The surface covered by this nanobody on Otu1, a putative ubiquitin thioesterase from Schizosaccharomyces pombe, combined acidic loops, helices bearing both charges, and a few hydrophobic side chains. All structures and outcomes here were computed, not measured. Numbering is sequential along each chain and follows no antibody scheme.

Target: MSSLRLRLKYENQSAVETVEANATVGSFLDLVAAKFSLPRNSIALKFGFPPQDIPLVNSDVPLSTLVSSGQQILVLKNAATSFSTNEPAKPPIPNAATKPTFPPQTEISNPPAVSHQSKNTSQDPPYVSTPIGDIALRVMPDDNSCLFRALSKPLGFSPYELREIVANQVLSNPDIYSTAILGKPSIEYASWIRKETSWGGYIELSILSSHFGVEICSVDVKTGRVDSYNPQPATGQRTYIVYSGIHYDLAALAAVLWDTDVDVVLFDASDVTITPYVQQLASLLKNMHYYTDTASFSIRCTICGTGLVGEKDATAHALATGHTQFGEY

Starting nanobody: DVQLVESGGGLVQPGGSLRLSCAASGFTFSHYDVGWFRQAPGKEREFIGAISGGGSYTYYADSVKGRFTISRDNSKNTLYLQMNSLRPEDTAVYYCAADFGTSYEWRSPTAYDYWGQGTLVTVSS

Folding the sequences together gives this model.
Amino acid sequence: MSSLRLRLKYENQSAVETVEANATVGSFLDLVAAKFSLPRNSIALKFGFPPQDIPLVNSDVPLSTLVSSGQQILVLKNAATSFSTNEPAKPPIPNAATKPTFPPQTEISNPPAVSHQSKNTSQDPPYVSTPIGDIALRVMPDDNSCLFRALSKPLGFSPYELREIVANQVLSNPDIYSTAILGKPSIEYASWIRKETSWGGYIELSILSSHFGVEICSVDVKTGRVDSYNPQPATGQRTYIVYSGIHYDLAALAAVLWDTDVDVVLFDASDVTITPYVQQLASLLKNMHYYTDTASFSIRCTICGTGLVGEKDATAHALATGHTQFGEY
Amino acid sequence: DVQLVESGGGLVQPGGSLRLSCAASGFTFSHYDVGWFRQAPGKEREFIGAISGGGSYTYYADSVKGRFTISRDNSKNTLYLQMNSLRPEDTAVYYCAADFGTSYEWRSPTAYDYWGQGTLVTVSS
Repeated sequence: MSSLRLRLKYENQSAVETVEANATVGSFLDLVAAKFSLPRNSIALKFGFPPQDIPLVNSDVPLSTLVSSGQQILVLKNAATSFSTNEPAKPPIPNAATKPTFPPQTEISNPPAVSHQSKNTSQDPPYVSTPIGDIALRVMPDDNSCLFRALSKPLGFSPYELREIVANQVLSNPDIYSTAILGKPSIEYASWIRKETSWGGYIELSILSSHFGVEICSVDVKTGRVDSYNPQPATGQRTYIVYSGIHYDLAALAAVLWDTDVDVVLFDASDVTITPYVQQLASLLKNMHYYTDTASFSIRCTICGTGLVGEKDATAHALATGHTQFGEY
Repeated sequence: DVQLVESGGGLVQPGGSLRLSCAASGFTFSHYDVGWFRQAPGKEREFIGAISGGGSYTYYADSVKGRFTISRDNSKNTLYLQMNSLRPEDTAVYYCAADFGTSYEWRSPTAYDYWGQGTLVTVSS
């Protein structure tokens, strides 16, 4: 009861600090400034999820009235007037998808490796330089949650939480999410999408876009095509994901290529210049062969959505997973 | 309050094995990715590996691939690191960490929201 245990995060540094329960915002700010060797006047502090500002103007306020023990405090430099635009508040209301771009993702063991993604400080991600800065690819872990991982930063929720949002929307709107649309009853679909091994696609993109009021643009690496998931109502914000045939990654405006904490991942939906920039990134990625040609798949597992090539692949999939229902791709 | 507590560190001879545990509390453990990092004296924290919330996916740094195994027991809220074929360069403080999903640099310490205090592993003859 006599102290707060807080995790401080500044750039690539993390530290756990224990402060007295009666510590003020002002005394905490002094501690942070000393800890990271930062000018006191250049520091902004955020806490919680989604990150919220700690008001610094009331320096006599006990820190314990604002934060709880065990919370992370984000330490930012050069916050002279206002907060970064890349961590907005949660948007409202869902809407349904208008276009299917749902190729199945298999449990493929050898996706394209972007070698620079494995080294945080020694290699740059794929990026293009534009008049507004660098548009960079932020590569997601190679698993079946990649869609949800790509959307976690722009939407402000973990992959688990995003899957729960989808499941709850499906259950709450069975007239919209019928068996005809889902390929299975809404109760079964909700249970299925909650599993971390279930690959998300256009249904999930449509639901998340409408739930948050954020336009989601999926840019296809192979074709350069943009599939837009348009919410109703809309917050006027847009995010971009990059689709490589079996994998989703995030496009970000990277103020610092090696520091994703300062990425801009939400854009004004009325800004017509951003989409062409992301298409330039997609063109770069196409030249690097950063895509899977899903046109070669002949069948799809209707239980998990996995794309399969021929009867041998279908048999192997059935033996590995127990899934025996297949449809055309 | 979110807590992560490592245990099982100690002194071990080169070529030996050691199993670390990380007990989690204050959050629904199975909902989140968790991982292991290490920090040798004078160096930055190094990613060791991570495991998805349900345990279906594991990821390893090249330096430990084939020697270390990450697992979790969601019924016990515990993360494990089995370390085999230990070498003197594996000497470090080992940390467990939880990723609540708002950062996508999952090999970076900045992706992890909560950390344990660490447990020391010394590999020395």

At the start, the binder's CDR2 surrounded target E196 with hydrogen bonds, while its Y57 and Y59 lay along the target loop from P141 to N144. In CDR1, H31 hydrogen-bonded to target Y160 and D33 formed a salt bridge with target R149. CDR3 made its broadest contact through Y104.

Trial 1, A50->E/D62->V/V64->E, changed one CDR2 and two framework residues, none in steady contact with the target. It ranked far worse than the start. The new residues made no steady contact either, and the pose shifted. Contacts did not explain the drop, though a charge at position 50 may have disturbed the nanobody's own packing.

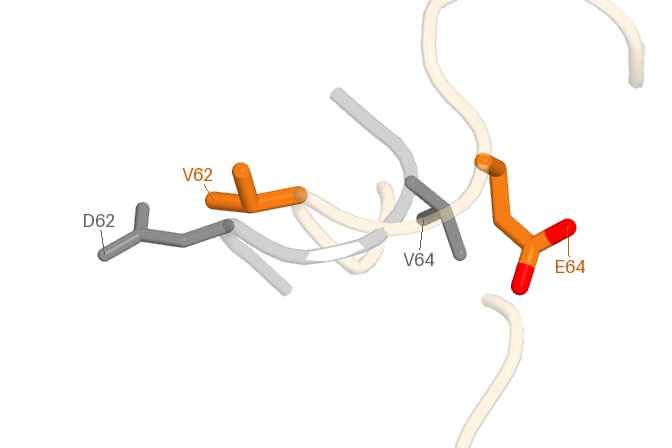
D62->V/V64->E, with old side chains gray and new ones orange; target residues, blue in other close-ups, are too distant to appear. Only one of the repeated predictions is pictured each time, with dashes for its possible hydrogen bonds; some don't hold up in repeat predictions, and the text doesn't count them.

Trial 2, D62->V/V64->E/A111->E, joined the framework pair to a substitution at a CDR3 alanine that also lacked steady contact. It was predicted to be tolerated, and the start remained the incumbent. E111 hydrogen-bonded to target T260 but sat near target D261, so repulsion may have cancelled the benefit.

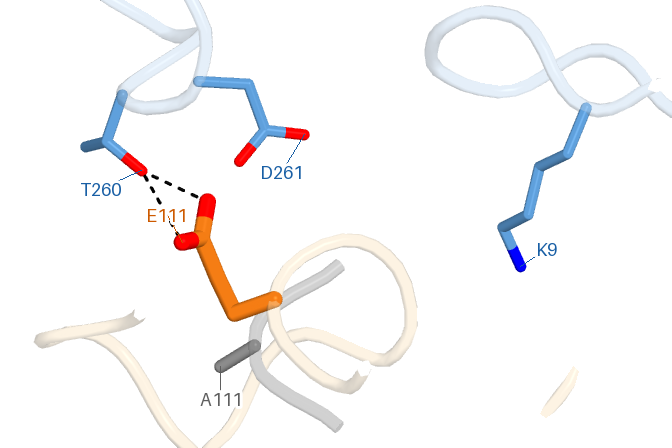
A111->E with target K9, T260 and D261.

Trial 3 was G55->A/T102->W/Y104->N. The G55 backbone had bonded to target E196, and T102 had grazed target K153 and G156. Y104 had rested against target R138, M140, K153, L250 and T260 and hydrogen-bonded to D263. Predicted affinity hardly moved, and nothing was kept. A55 preserved the backbone bond, N104 retained only target R138 and M140, and W102 reached target R5, R7, V16 and G156. One aromatic side chain may have compensated for the loss of another.

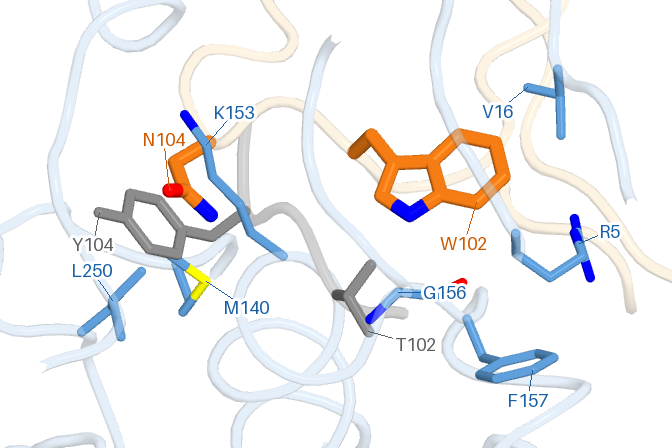
T102->W/Y104->N with target R5, V16, M140, K153, G156 and L250.

In trial 4, Y57->L/Y104->M/E105->S replaced Y104 again, along with E105, which had touched target T260, and Y57, which had covered target D143, N144, E196 and T197. The variant was expected to be a far weaker binder and was dropped. It could not be placed reliably, perhaps because two rings and their hydrogen bonds were lost together.

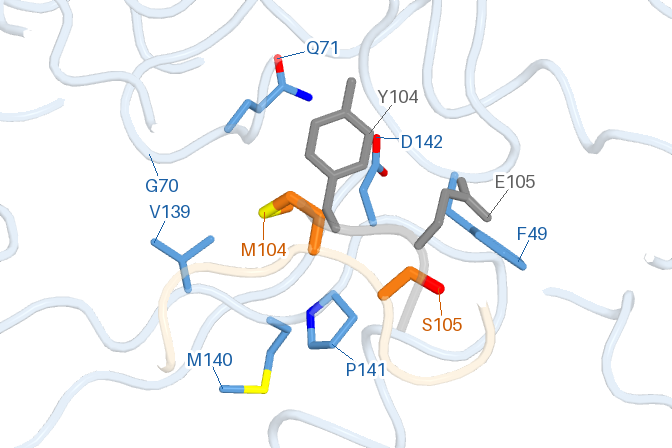
Y104->M/E105->S with target V139, M140, P141 and D142, the old binder overlaid on the new pose.

Trial 5, A50->L/D62->V/V64->E, revisited the three non-contacting positions of trial 1. It ranked level with the incumbent, which stayed. None of the three gained a steady contact. Since only position 50 differed from trial 1, that earlier loss pointed to glutamate, probably its charge more than its size.

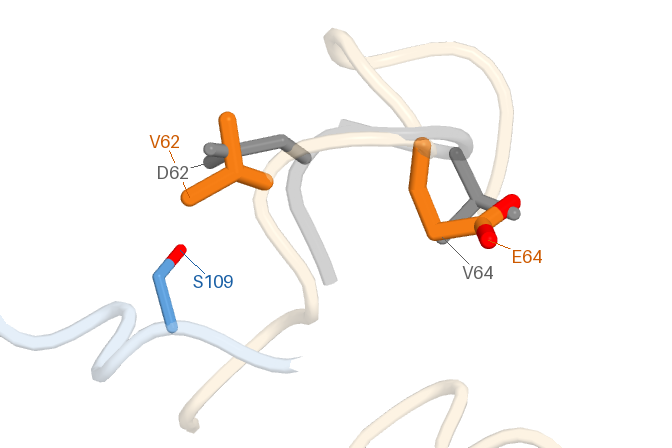
D62->V/V64->E with target S109, the old binder overlaid on the new pose.

Trial 6, D62->V/V64->E/W106->Y, included a CDR3 tryptophan that had leaned on target P141. It came out slightly ahead in the prediction and became the incumbent. In a different pose, Y106 kept target P141 and added S118, while the framework pair still made no steady contact. A smaller ring apparently sufficed against the proline, but no substitution was isolated.

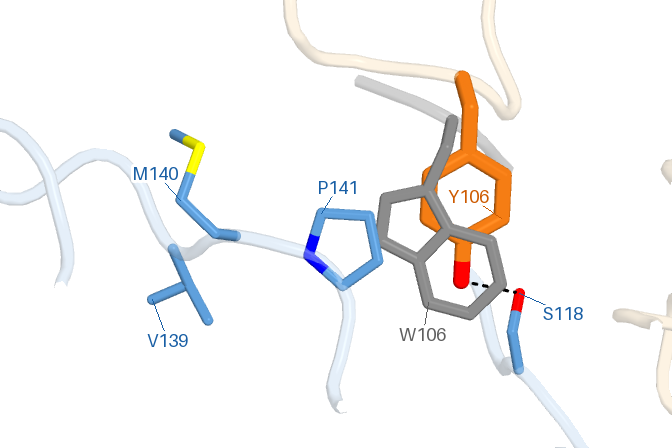
W106->Y with target S118, V139, M140 and P141.

Trial 7 made Y32->T/G53->K in CDR1 and CDR2. Y32 had only brushed target S158 and E161, and G53 target E196. The pair was predicted to be severely damaging and was discarded. No dependable pose emerged, so the cause remained unclear, although lysine might have distorted the loop around target E196.

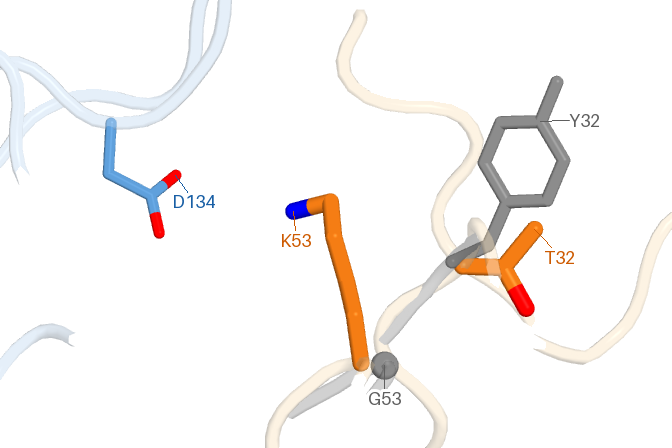
Y32->T/G53->K with target D134, the old binder overlaid on the new pose.

Trial 8, S103->L/Y106->F/T110->R, lay within CDR3. S103 had skimmed target D261, T110 had hydrogen-bonded to it, and Y106 had touched target S118 and P141. The variant ranked about the same and was not adopted. L103 met target R7, F106 met target I108 and P141, and R110 formed salt bridges with target D259 and D261. Repulsion from nearby target K9 may have offset those bridges, or such surface pairs may simply have added little.

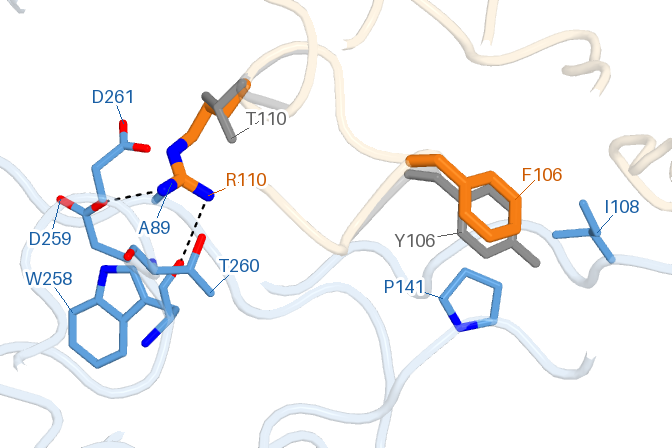
Y106->F/T110->R with target I108, P141, D259 and D261, the old binder overlaid on the new pose.

Trial 9, G53->S/F100->W/S103->D, altered residues in marginal contact with target E196, S158 and D261, respectively. Predicted affinity rose, and all three were carried forward. In CDR3, W100 lay against target R149, plausibly a cation–π interaction, and binder Y57 gained a hydrogen bond to the target N144 backbone. S53 made only faint contact, while D103 sat near the like charge of target D261.

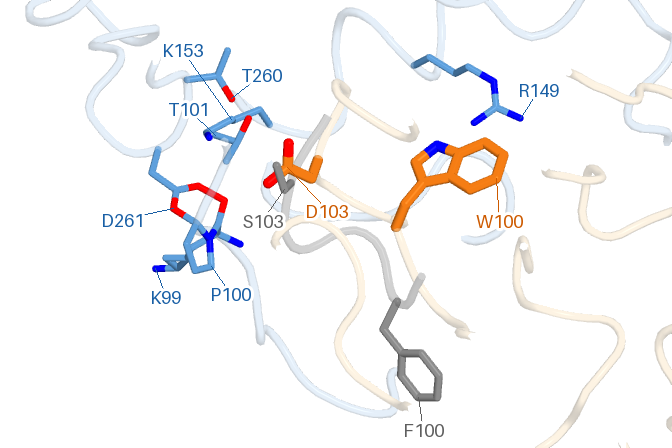
F100->W/S103->D with target R149, K153, T260 and D261, the old binder overlaid on the new pose.

Trial 10, W100->F, reverted only the residue lying against target R149. It probably ranked worse, and tryptophan stayed. F100 touched target E87 instead, and binder Y57 lost its hold on target N144 as the pose shifted. This tentatively supported a role for W100 in the preceding gain.

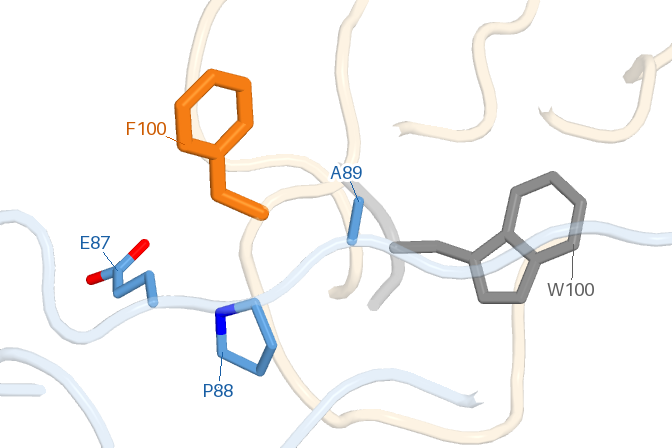
W100->F with target E87, P88 and A89, the old binder overlaid on the new pose.

Trial 11 was S53->Y/D99->E/D103->S. S53 had grazed target Y160 and E196, D99 in CDR3 had no steady partner, and D103 had been near target D261. The set was predicted to be tolerated but did not displace the incumbent. Y53 settled against target Y160 and E196 and hydrogen-bonded to R163. However, binder H31 and Y57 lost their hydrogen bonds to target Y160 and N144, possibly an even trade.

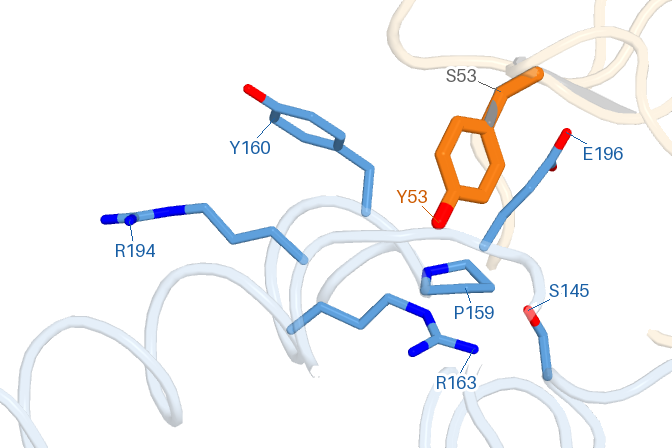
S53->Y with target Y160, R163 and E196, the old binder overlaid on the new pose.

Trial 12, S53->Y/W100->R/D103->S, repeated two of those substitutions and replaced the tryptophan beside target R149. It was expected to be a stronger binder and became the incumbent. Y53 again engaged target Y160, R163 and E196, R100 formed a salt bridge with target E161, and the binder's G101 backbone bonded to target S152. S103 removed the like charge near target D261. The contrast with trial 11 suggested that the salt bridge helped, though the two variants also differed at position 99.

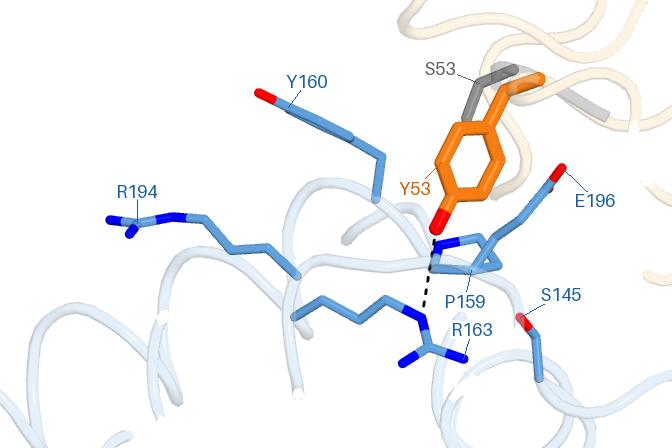
S53->Y with target P159, Y160, R163 and E196.

Trial 13, Y53->G/D99->M/R100->F, replaced the tyrosine against target Y160, the non-contacting aspartate and the arginine paired with target E161. Predicted affinity fell sharply, and the incumbent stood. In a different pose, G53 offered only a backbone bond to target E196, and F100 met target K99. Losing both ring packing and the salt bridge was a likely cause.

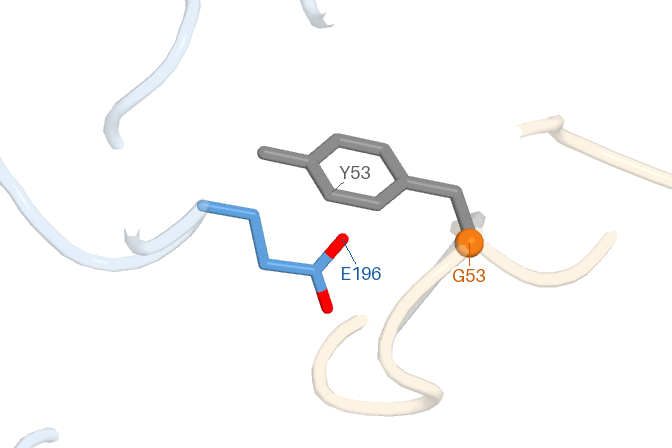
Y53->G with target E196, the old binder overlaid on the new pose.

Trial 14, Y53->G/D99->Q/R100->F, replaced the same residues but kept position 99 polar. It came out far behind in the prediction and was set aside. The G53 backbone bonded to target Y160, and F100 scarcely reached target S158. Similar losses with methionine and glutamine implicated the shared substitutions, although both variants also removed the charge of binder D99.

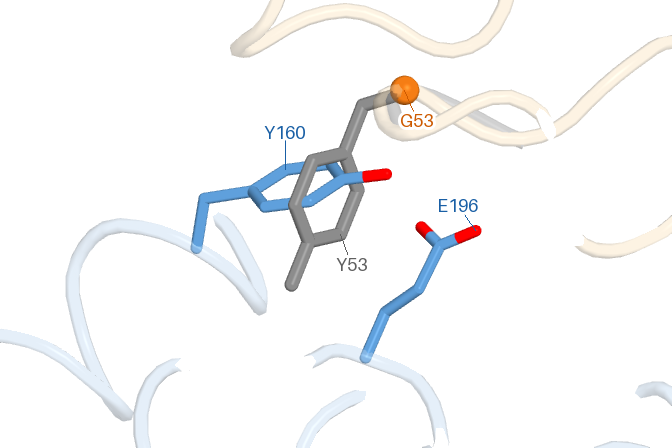
Y53->G with target Y160 and E196, the old binder overlaid on the new pose.

Trial 15 made E64->V/Y106->W/T110->R. E64 had no steady contact, Y106 had rested on target P141, and T110 had bonded to target D261. Predicted affinity was essentially unchanged, and the incumbent was retained. W106 kept the proline contact, and R110 again paired with target D259 and D261. Those bridges may have been worth little more than the hydrogen bond they replaced.

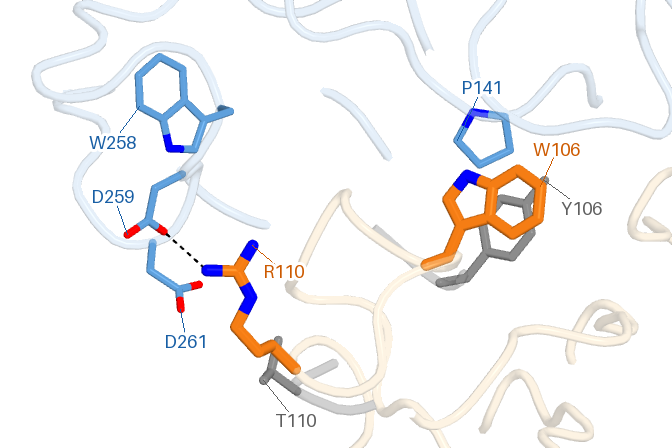
Y106->W/T110->R with target P141, W258, D259 and D261.

The best design came from trial 12 and carried G53->Y/D62->V/V64->E/F100->R/W106->Y. It ranked far better than the start, with a confidently predicted interface.

Final nanobody: DVQLVESGGGLVQPGGSLRLSCAASGFTFSHYDVGWFRQAPGKEREFIGAISYGGSYTYYAVSEKGRFTISRDNSKNTLYLQMNSLRPEDTAVYYCAADRGTSYEYRSPTAYDYWGQGTLVTVSS

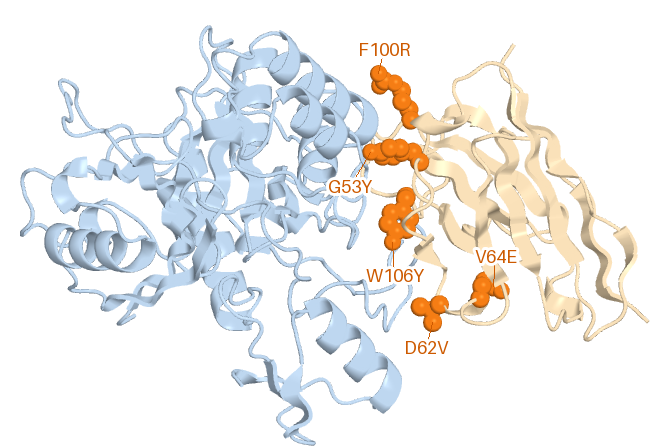
The final complex, with the target pale blue, the binder pale orange and side chains that differ from the start as orange spheres.

Overall, the predictions favored a binder whose CDR2 hydrogen-bonded around target E196, with tyrosine at 53 against target Y160 and R163 and arginine at 100 opposite target E161. Tryptophan was probably preferable to phenylalanine at 100. Binder H31, D33, Y57, Y59 and Y104 carried much of the remaining interface, though none was tested alone. Each aromatic residue tried at 106 reached target P141, and designs with added charge at 110 or 111 gained nothing. The predictions argued against glutamate at 50, removing Y57 and Y104 alongside E105, combining threonine at 32 with lysine at 53, and giving up Y53, D99 and R100 together.